# Mutating a nanobody against a DUF4258 protein

The target was a DUF4258 domain-containing protein from Sorangium cellulosum.

Target sequence: MAAVLAEPLAPPAAKALILDTLANGEVTFSNHALDEMSKEDPDITEEEVFAVLRGGIVEPAEFRSGSWRYRVRAMGVYVVIAFRSEIRVKVVTAWRVRR

Starting nanobody, numbered sequentially along the chain: QVQLQESGGGLVAAGGSLRLSCAASGNIRSIRTVGWYRQAPGKERELVASIPTFADPIYADSVKGRFTISRDNAKNTVYLAMASLKPEDTAVYYCAASLSYVIGPAARLAERYDYWGQGTQVTVSS

Folding the sequences together gives this model.
């Protein structure tokens, strides 16, 4: 029986789990995320998303569309993720900060 | 709808070298991780090496320093360069691809890979 992740995680715990997943787990991108990333100027690349998740600041969780979501920001980019397990992260969307 | 085709297997003397190729076709832009697995007779399929697009490759301990995984994006091909081959490297070698980034120890989990090739035999004579 797989362990159930107790959400919401506070930002420090969410950051730690994101970092662990980037090193030891699985990361997926939703089709919505890929579509939104391609609409930016310049495009947000998947490599850029990894950099934001690695170095960014995690905001308090928000419950949306049936799951807990975590916004991470760095380098003028926001990335939203949801945890699919203790070892799986899904990138839900990303965008560049408007001026 | 990804197809994977391995090539480059064969018979080689111990201490020799081979380079395996895994050519991908179909919806290749969705591939984010490619790995090599092997299965010897009577054994379970095991990870040999894996390379996610934007992360460092990983290797099974038994092949570190002897095998190198690499990618040629222009040819949509992933290679496994095998050096200092030993009889215990004898196996069918399978290429596998995932639509997700499968990183570090997670790469050892075969169920994380969505597509598999047919396999290529590597035989290392003593």
């Amino acid at each position: 029986m797989a362990a159930v992740l107790a959400e919401p995680l506070a930002p420090p715990a969410a950051k730690a789990l994101i970092l662990d997943t980037l090193a030891n787990g699985e990361v997926t991108f939703s089709n919505h995320a890929l579509d939104e990333m391609s609409k930016e100027d310049p495009d947000i690349t998947e490599e850029e998303v990894f950099a934001v998740l690695r170095g960014g600041i995690v905001e308090p969780a928000e419950f949306r569309s049936g799951s807990w979501r975590y916004r991470v920001r760095a380098m003028g980019v926001y990335v939203v993720i949801a945890f699919r397990s203790e070892i799986r992260v899904k990138v839900v969307t990303a965008w560049r900060v408007r001026r | 709808q990804v197809q994977l085709q391995e090539s480059g297997g064969g018979l080689v003397a111990a201490g020799g070298s081979l380079r395996l190729s895994c050519a991908a076709s179909g919806n290749i832009r969705s591939i984010r991780t490619v790995g090599w697995y092997r299965q010897a007779p009577g054994k379970e399929r095991e990870l040999v090496a894996s390379i996610p697009t934007f992360a460092d490759p990983i290797y099974a301990d038994s092949v570190k320093g002897r095998f190198t995984i690499s990618r040629d994006n222009a040819k949509n091909t992933v290679y496994l360069a095998m050096a200092s081959l030993k009889p215990e490297d004898t196996a069918v070698y399978y290429c596998a691809a995932s639509l997700s980034y499968v990183i570090g120890p997670a790469a050892r989990l075969a169920e994380r890979y969505d597509y598999w090739g047919q396999g290529t035999q590597v035989t290392v004579s003593s």

Every structure and outcome here was computed rather than measured, with each effect resting on a model's assessment of the interface.

## S100F + R112S

In the nanobody's CDR3, Ser100 hydrogen-bonded to target Glu26 and lay against Thr28, while Arg112 formed a salt bridge with Glu26. The variant was predicted to associate far less readily than the starting design. Phe100 spread over target Glu26, Val27, Thr28 and Arg88 but lost the hydrogen bond, and Ser112 replaced the salt bridge with a hydrogen bond. A bulky ring may have fitted poorly against this strand, though either mutation could have been responsible.

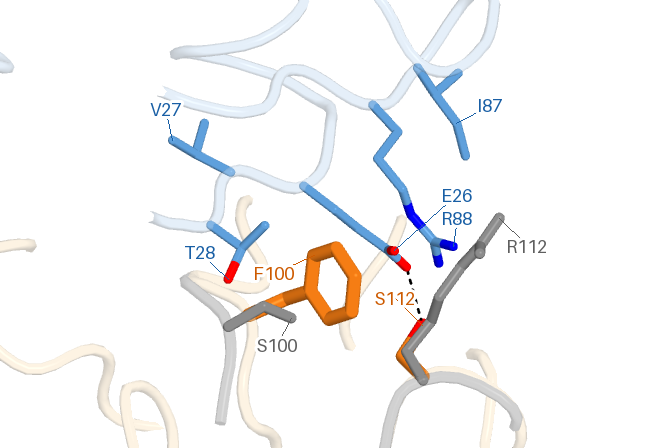
S100F + R112S near target Glu26, Thr28 and Arg88, with old side chains gray, new ones orange and target residues blue. Dashes in these pictures mark polar contacts in a single prediction; the text follows the consensus of the predictions, so the two can differ.

## S98A + I103L

In CDR3, Ser98 had no steady contact, while Ile103 packed against target Leu22, Ala23 and Phe50 and bonded backbone to backbone with Gly25. The computed binding verdict was favorable, and both mutations were carried forward. Leu103 kept all of this except Ala23, and Ala98 stayed clear of the target. Leucine's shape may have suited the hydrophobic patch better, but an indirect contribution from Ala98 remained possible.

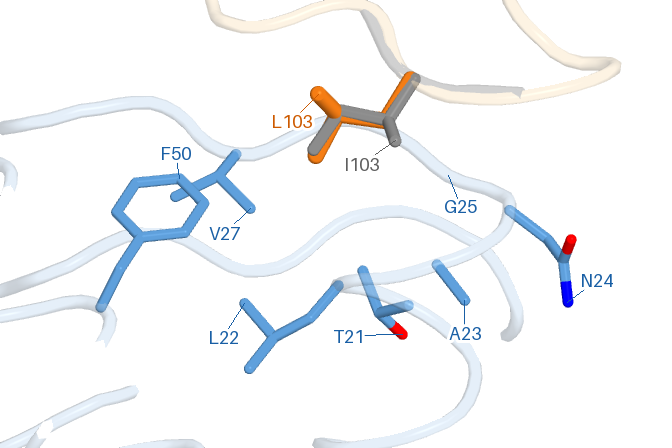
I103L beside target Leu22, Gly25 and Phe50.

## R32V + L103V

Arg32 in CDR1 formed a salt bridge with target Glu46, and Leu103 rested on target Leu22 and Phe50. With these mutations, predicted affinity fell steeply below that of the best design so far. The model could not place the variant reliably. Removing a charge pair and shortening a hydrophobic anchor were both plausible causes.

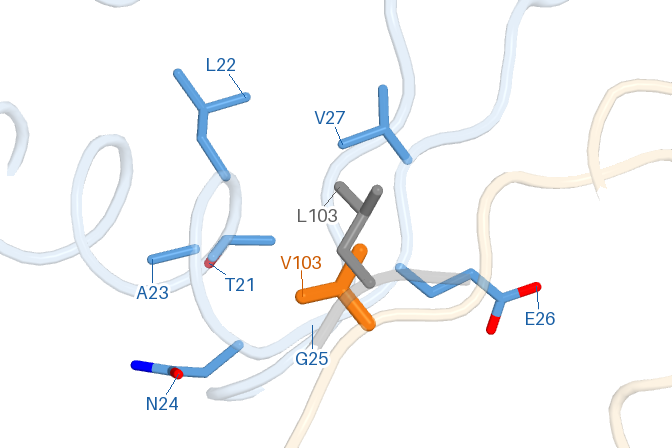
L103V laid onto the earlier design's pose, near target Leu22, Gly25 and Val27.

## R32F + P105L

This design replaced Arg32, the partner of target Glu46, and CDR3's Pro105, which leaned on target Asn24. Modelled association was much weaker than for the best design so far. Phe32 touched Glu46 without any charge to offer it, while Leu105 kept the Asn24 contact and added a backbone hydrogen bond. The missing salt bridge was the likelier cost, although it was not tested alone.

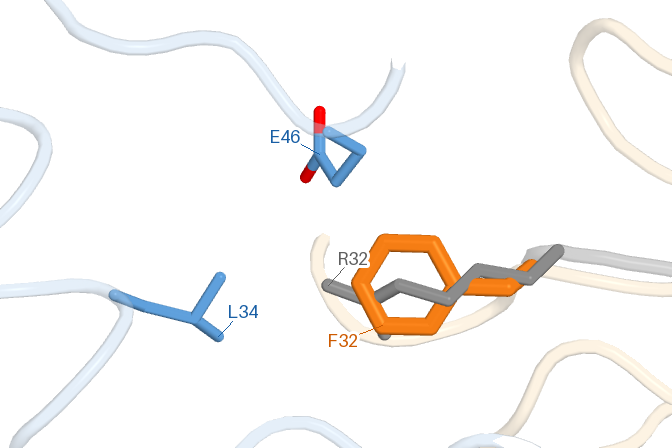
R32F with target Leu34 and Glu46.

## S100P + L103E

Ser100 hydrogen-bonded to target Glu26, and Leu103 covered target Leu22 and Phe50. For this pair, the computed verdict was strongly unfavorable. No dependable binding pose emerged. Proline removed a hydroxyl and constrained the backbone, while glutamate brought charge to a greasy patch, so either could have disrupted the fit.

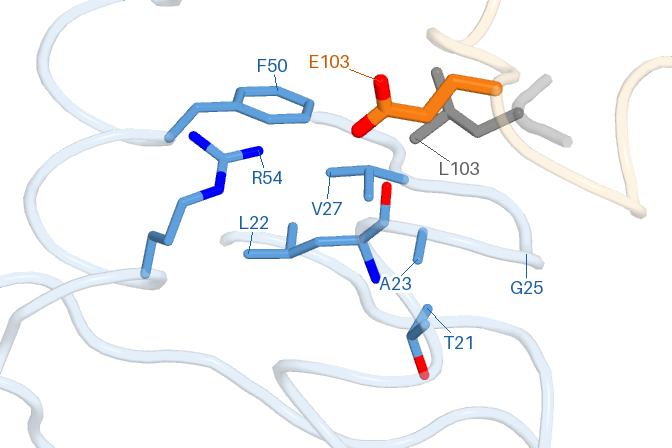
L103E superimposed on the earlier design's pose, near target Leu22, Val27 and Phe50.

## L103W

Here Leu103, on target Leu22 and Phe50, was changed alone. Predicted affinity dropped sharply. Trp103 kept those contacts and the Gly25 backbone bond, and also reached target Asn24 and Val27, but the nanobody's Phe54 lost its packing on target Glu46. The large ring probably shifted the surrounding interface, so touching more of the target brought no benefit.

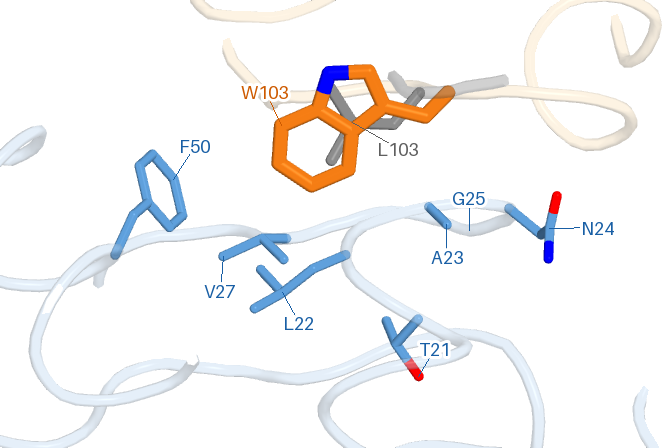
L103W among target Leu22, Asn24, Val27 and Phe50.

## Y101K + V102K

CDR3's Tyr101 paired with the backbone of target Val27, packed against Phe29, Glu46 and Phe50, and hydrogen-bonded to Glu46. Its neighbor Val102 only grazed target Gly25. The variant was expected to associate far less readily than the best design so far. Its position on the target was uncertain, probably because a flexible lysine could not replace the ring, though Lys102 may have contributed.

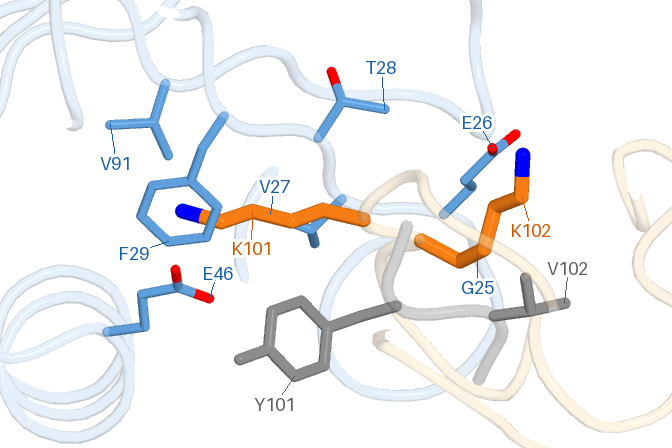
Y101K + V102K placed on the earlier design's pose, near target Val27, Phe29 and Glu46.

## F54K

Phe54 in CDR2 lay across target Glu46, Glu47 and Phe50. The modelled binding verdict on lysine was unfavorable. Lys54 formed a salt bridge with Glu47 but gave up the packing. Despite the nearby acids, covering this helix seemed to matter more than complementing its charge.

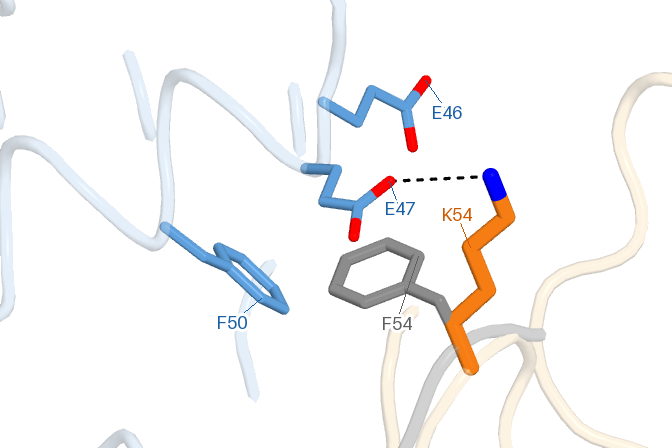
F54K facing target Glu46, Glu47 and Phe50.

## G104D + R112Y

In CDR3, Gly104 brushed target Ala23 and Asn24, while Arg112 paired with target Glu26 and lay against the like-charged Arg88. With both replaced, computed affinity declined steeply. Asp104 packed on Asn24 and made a backbone bond to Gly25, Tyr112 merely rested on Glu26, and the nanobody's Ala106 lost contact with Gly25. Adding a side chain at 104 may have reshaped the loop, but its effect could not be separated from the tyrosine's.

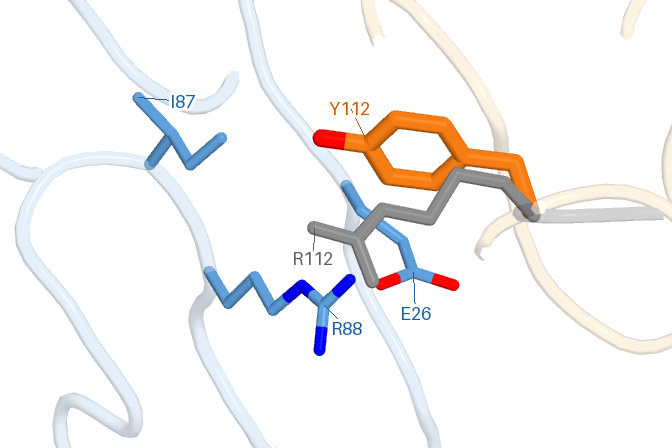
R112Y near target Glu26, Ile87 and Arg88.

## F54Y

This mutation added a hydroxyl to Phe54, the ring over target Glu46, Glu47 and Phe50. The variant was predicted to associate less readily than the best design so far. Tyr54 kept both glutamates but lost Phe50. Lysine had lost it too, suggesting that this hydrophobic contact mattered.

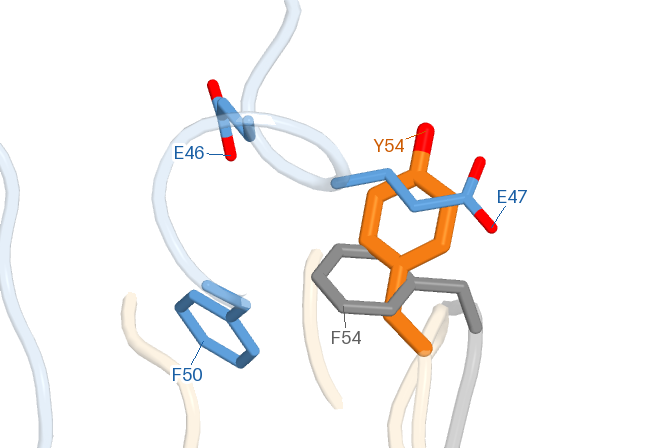
F54Y against target Glu46, Glu47 and Phe50.

## L109D + R112N

CDR3's Leu109 lightly touched target Ile87, and Arg112 lay against target Glu26 and Arg88. The computed verdict was about neutral, and neither mutation was kept. Asp109 had no steady contact, and Asn112 only skimmed Glu26 and Arg88. The salt bridge thus appeared dispensable, perhaps because repulsion from Arg88 had offset its value.

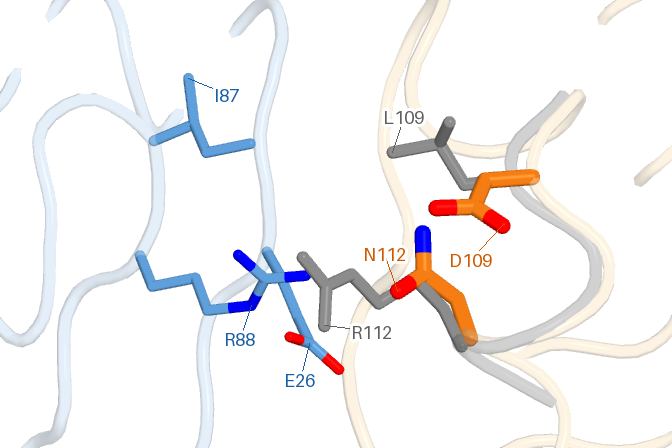
L109D + R112N near target Glu26, Ile87 and Arg88.

## P105N

Pro105 packed against target Asn24 without hydrogen-bonding to it. With asparagine in its place, predicted affinity climbed, and this became the best design so far. Asn105 retained the packing and bonded to Asn24 through both backbone and side chain. Unlike proline, asparagine has a backbone NH and a polar amide, which probably suited this polar target loop.

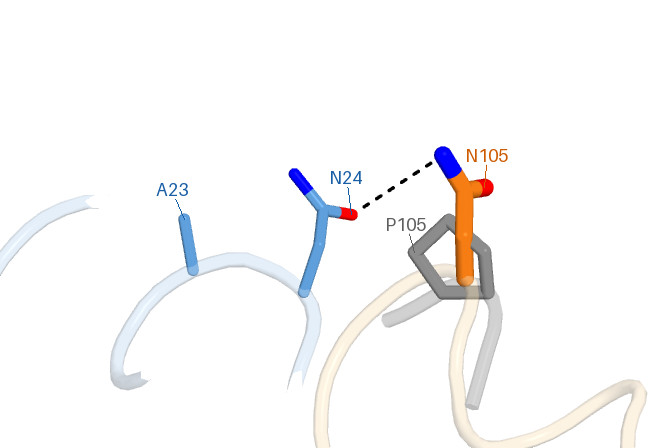
P105N beside target Ala23 and Asn24.

## I28V

Ile28 in CDR1 made no lasting contact with the target. The variant was modelled as associating about as readily as the best design so far and was not adopted. Val28 was also away from the interface, which likely explained the indifference.

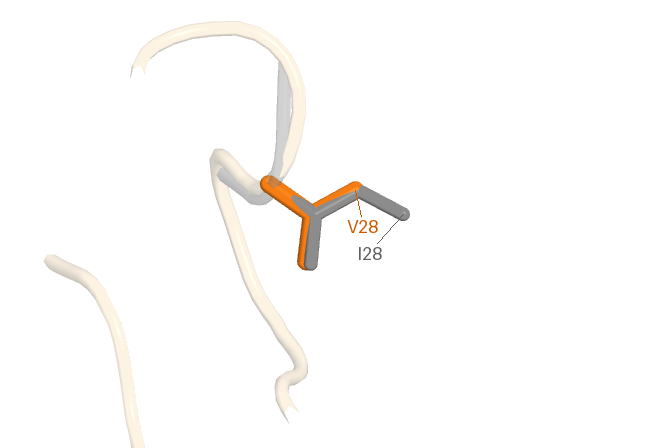
I28V, with no target residue close enough to be drawn.

## Y101N

Tyr101 bonded to target Val27 and Glu46 and packed against Phe29, Glu46 and Phe50. The predicted verdict on asparagine was heavily unfavorable. Asn101 bonded to the Val27 backbone and touched Phe50 but lost Phe29 and Glu46. Elsewhere in the nanobody, Arg32 gained packing on Glu46 and Leu103 came off Phe50. Backbone pairing apparently could not compensate for the missing ring and hydroxyl.

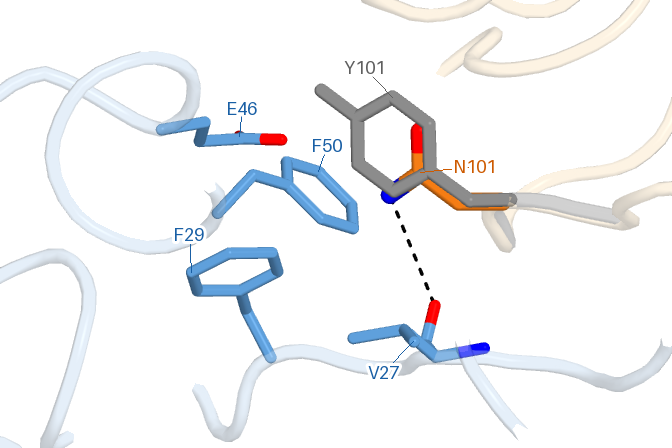
Y101N among target Val27, Phe29, Glu46 and Phe50.

## A55L + R112L

Ala55 in CDR2 had no steady contact, while Arg112 sat between target Glu26 and Arg88. With leucine at both positions, computed affinity rose, and both were carried forward. Leu55 just reached target Phe50, and Leu112 packed on Glu26. Relief of charge repulsion and slightly more hydrophobic cover may have helped, but neither mutation was isolated.

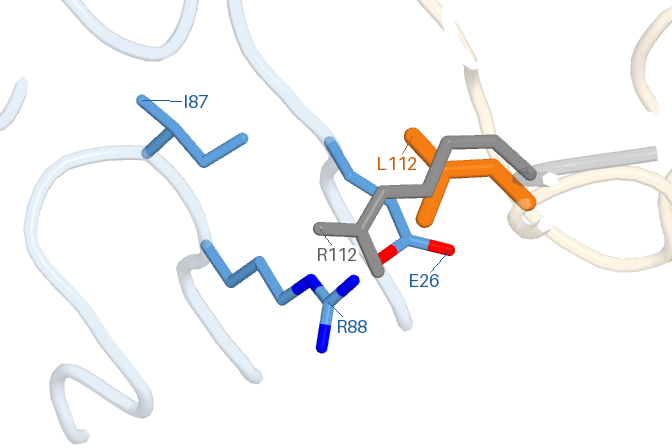
R112L near target Glu26, Ile87 and Arg88.

## L103P

Leu103 packed against target Leu22 and Phe50 and bonded to the Gly25 backbone. The proline variant was expected to associate less readily than the best design so far. Pro103 lost all of these and touched only target Ala23, while the nanobody's Ala106 gained a backbone bond to target Asn24. Proline's short reach and missing NH were the likely reasons.

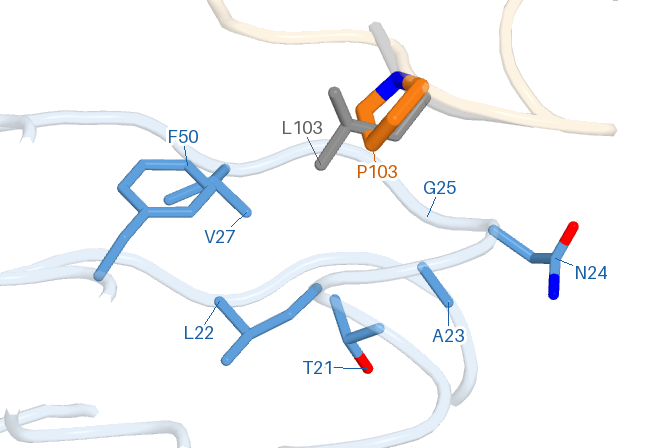
L103P near target Leu22, Ala23, Gly25 and Phe50.

## G104A + L112T

Gly104 grazed target Ala23 and Asn24, and Leu112 rested on target Glu26. The modelled verdict was markedly unfavorable. Ala104 packed on Asn24, while Thr112 scarcely reached Glu26 or Arg88. The nanobody's Asn105 lost its bonds to Asn24, and Leu103 left target Phe50. Even a methyl group at 104 may have distorted the loop, although Thr112 could have shared the blame.

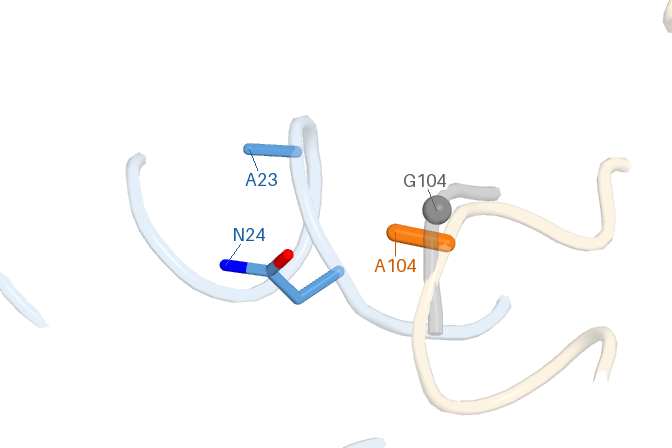
G104A beside target Ala23 and Asn24.

## A106S + L112K

In CDR3, Ala106 lay against target Gly25 and Leu112 against target Glu26. Where both were mutated, predicted affinity slipped. Ser106 lost its contact, and Lys112 restored a salt bridge to Glu26 along with a positive charge near Arg88. The nanobody's Tyr101 and Leu109 gained packing on target Val27 and Gly25, respectively, but Phe54 and Leu103 left Phe50, and Asn105 lost its backbone bond to Asn24. These losses probably outweighed the gains.

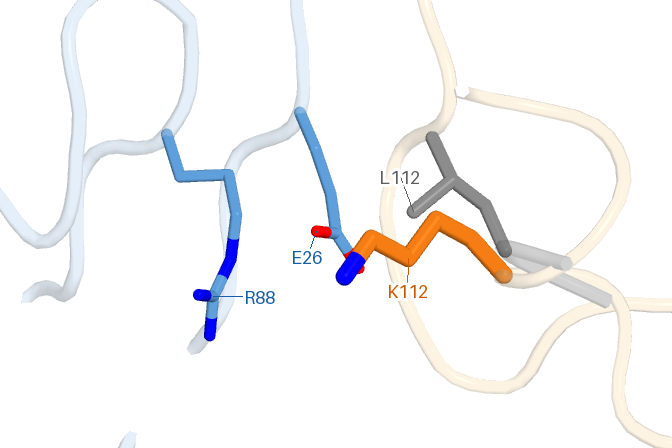
L112K with target Glu26 and Arg88.

## The final design

The best design overall carried A55L + S98A + I103L + P105N + R112L. It had a confidently modelled interface and was predicted to bind far better than the starting nanobody.

Final sequence: QVQLQESGGGLVAAGGSLRLSCAASGNIRSIRTVGWYRQAPGKERELVASIPTFLDPIYADSVKGRFTISRDNAKNTVYLAMASLKPEDTAVYYCAAALSYVLGNAARLAELYDYWGQGTQVTVSS

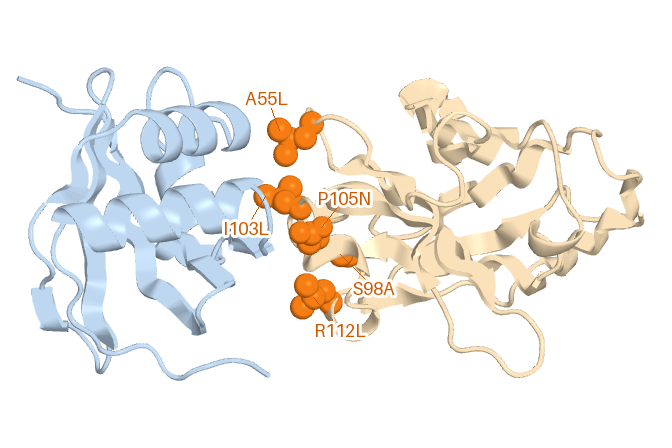
The whole final complex, with the target pale blue, the nanobody pale orange and side chains that differ from the start as orange spheres.

## What this target wants from a binder

The predictions favored a CDR3 that paired with the target backbone at Gly25 and Val27, together with hydrophobic cover for target Phe50. On the nanobody, that meant tyrosine at 101, whose ring and hydroxyl also reached target Phe29 and Glu46, leucine at 103 and phenylalanine at 54. Asparagine at 105 supplied hydrogen bonds to target Asn24.

Evidence from paired mutations, and therefore less certain, favored keeping the nanobody's Arg32 opposite target Glu46, along with the small Ser100, Gly104 and Ala106. Position 112 needed no salt bridge and accommodated an uncharged leucine.

The predictions argued against tryptophan or proline at 103, removing the ring at 101, and adding a charge or hydroxyl at 54. New contacts generally did not pay when they came at the expense of the packing around target Phe50.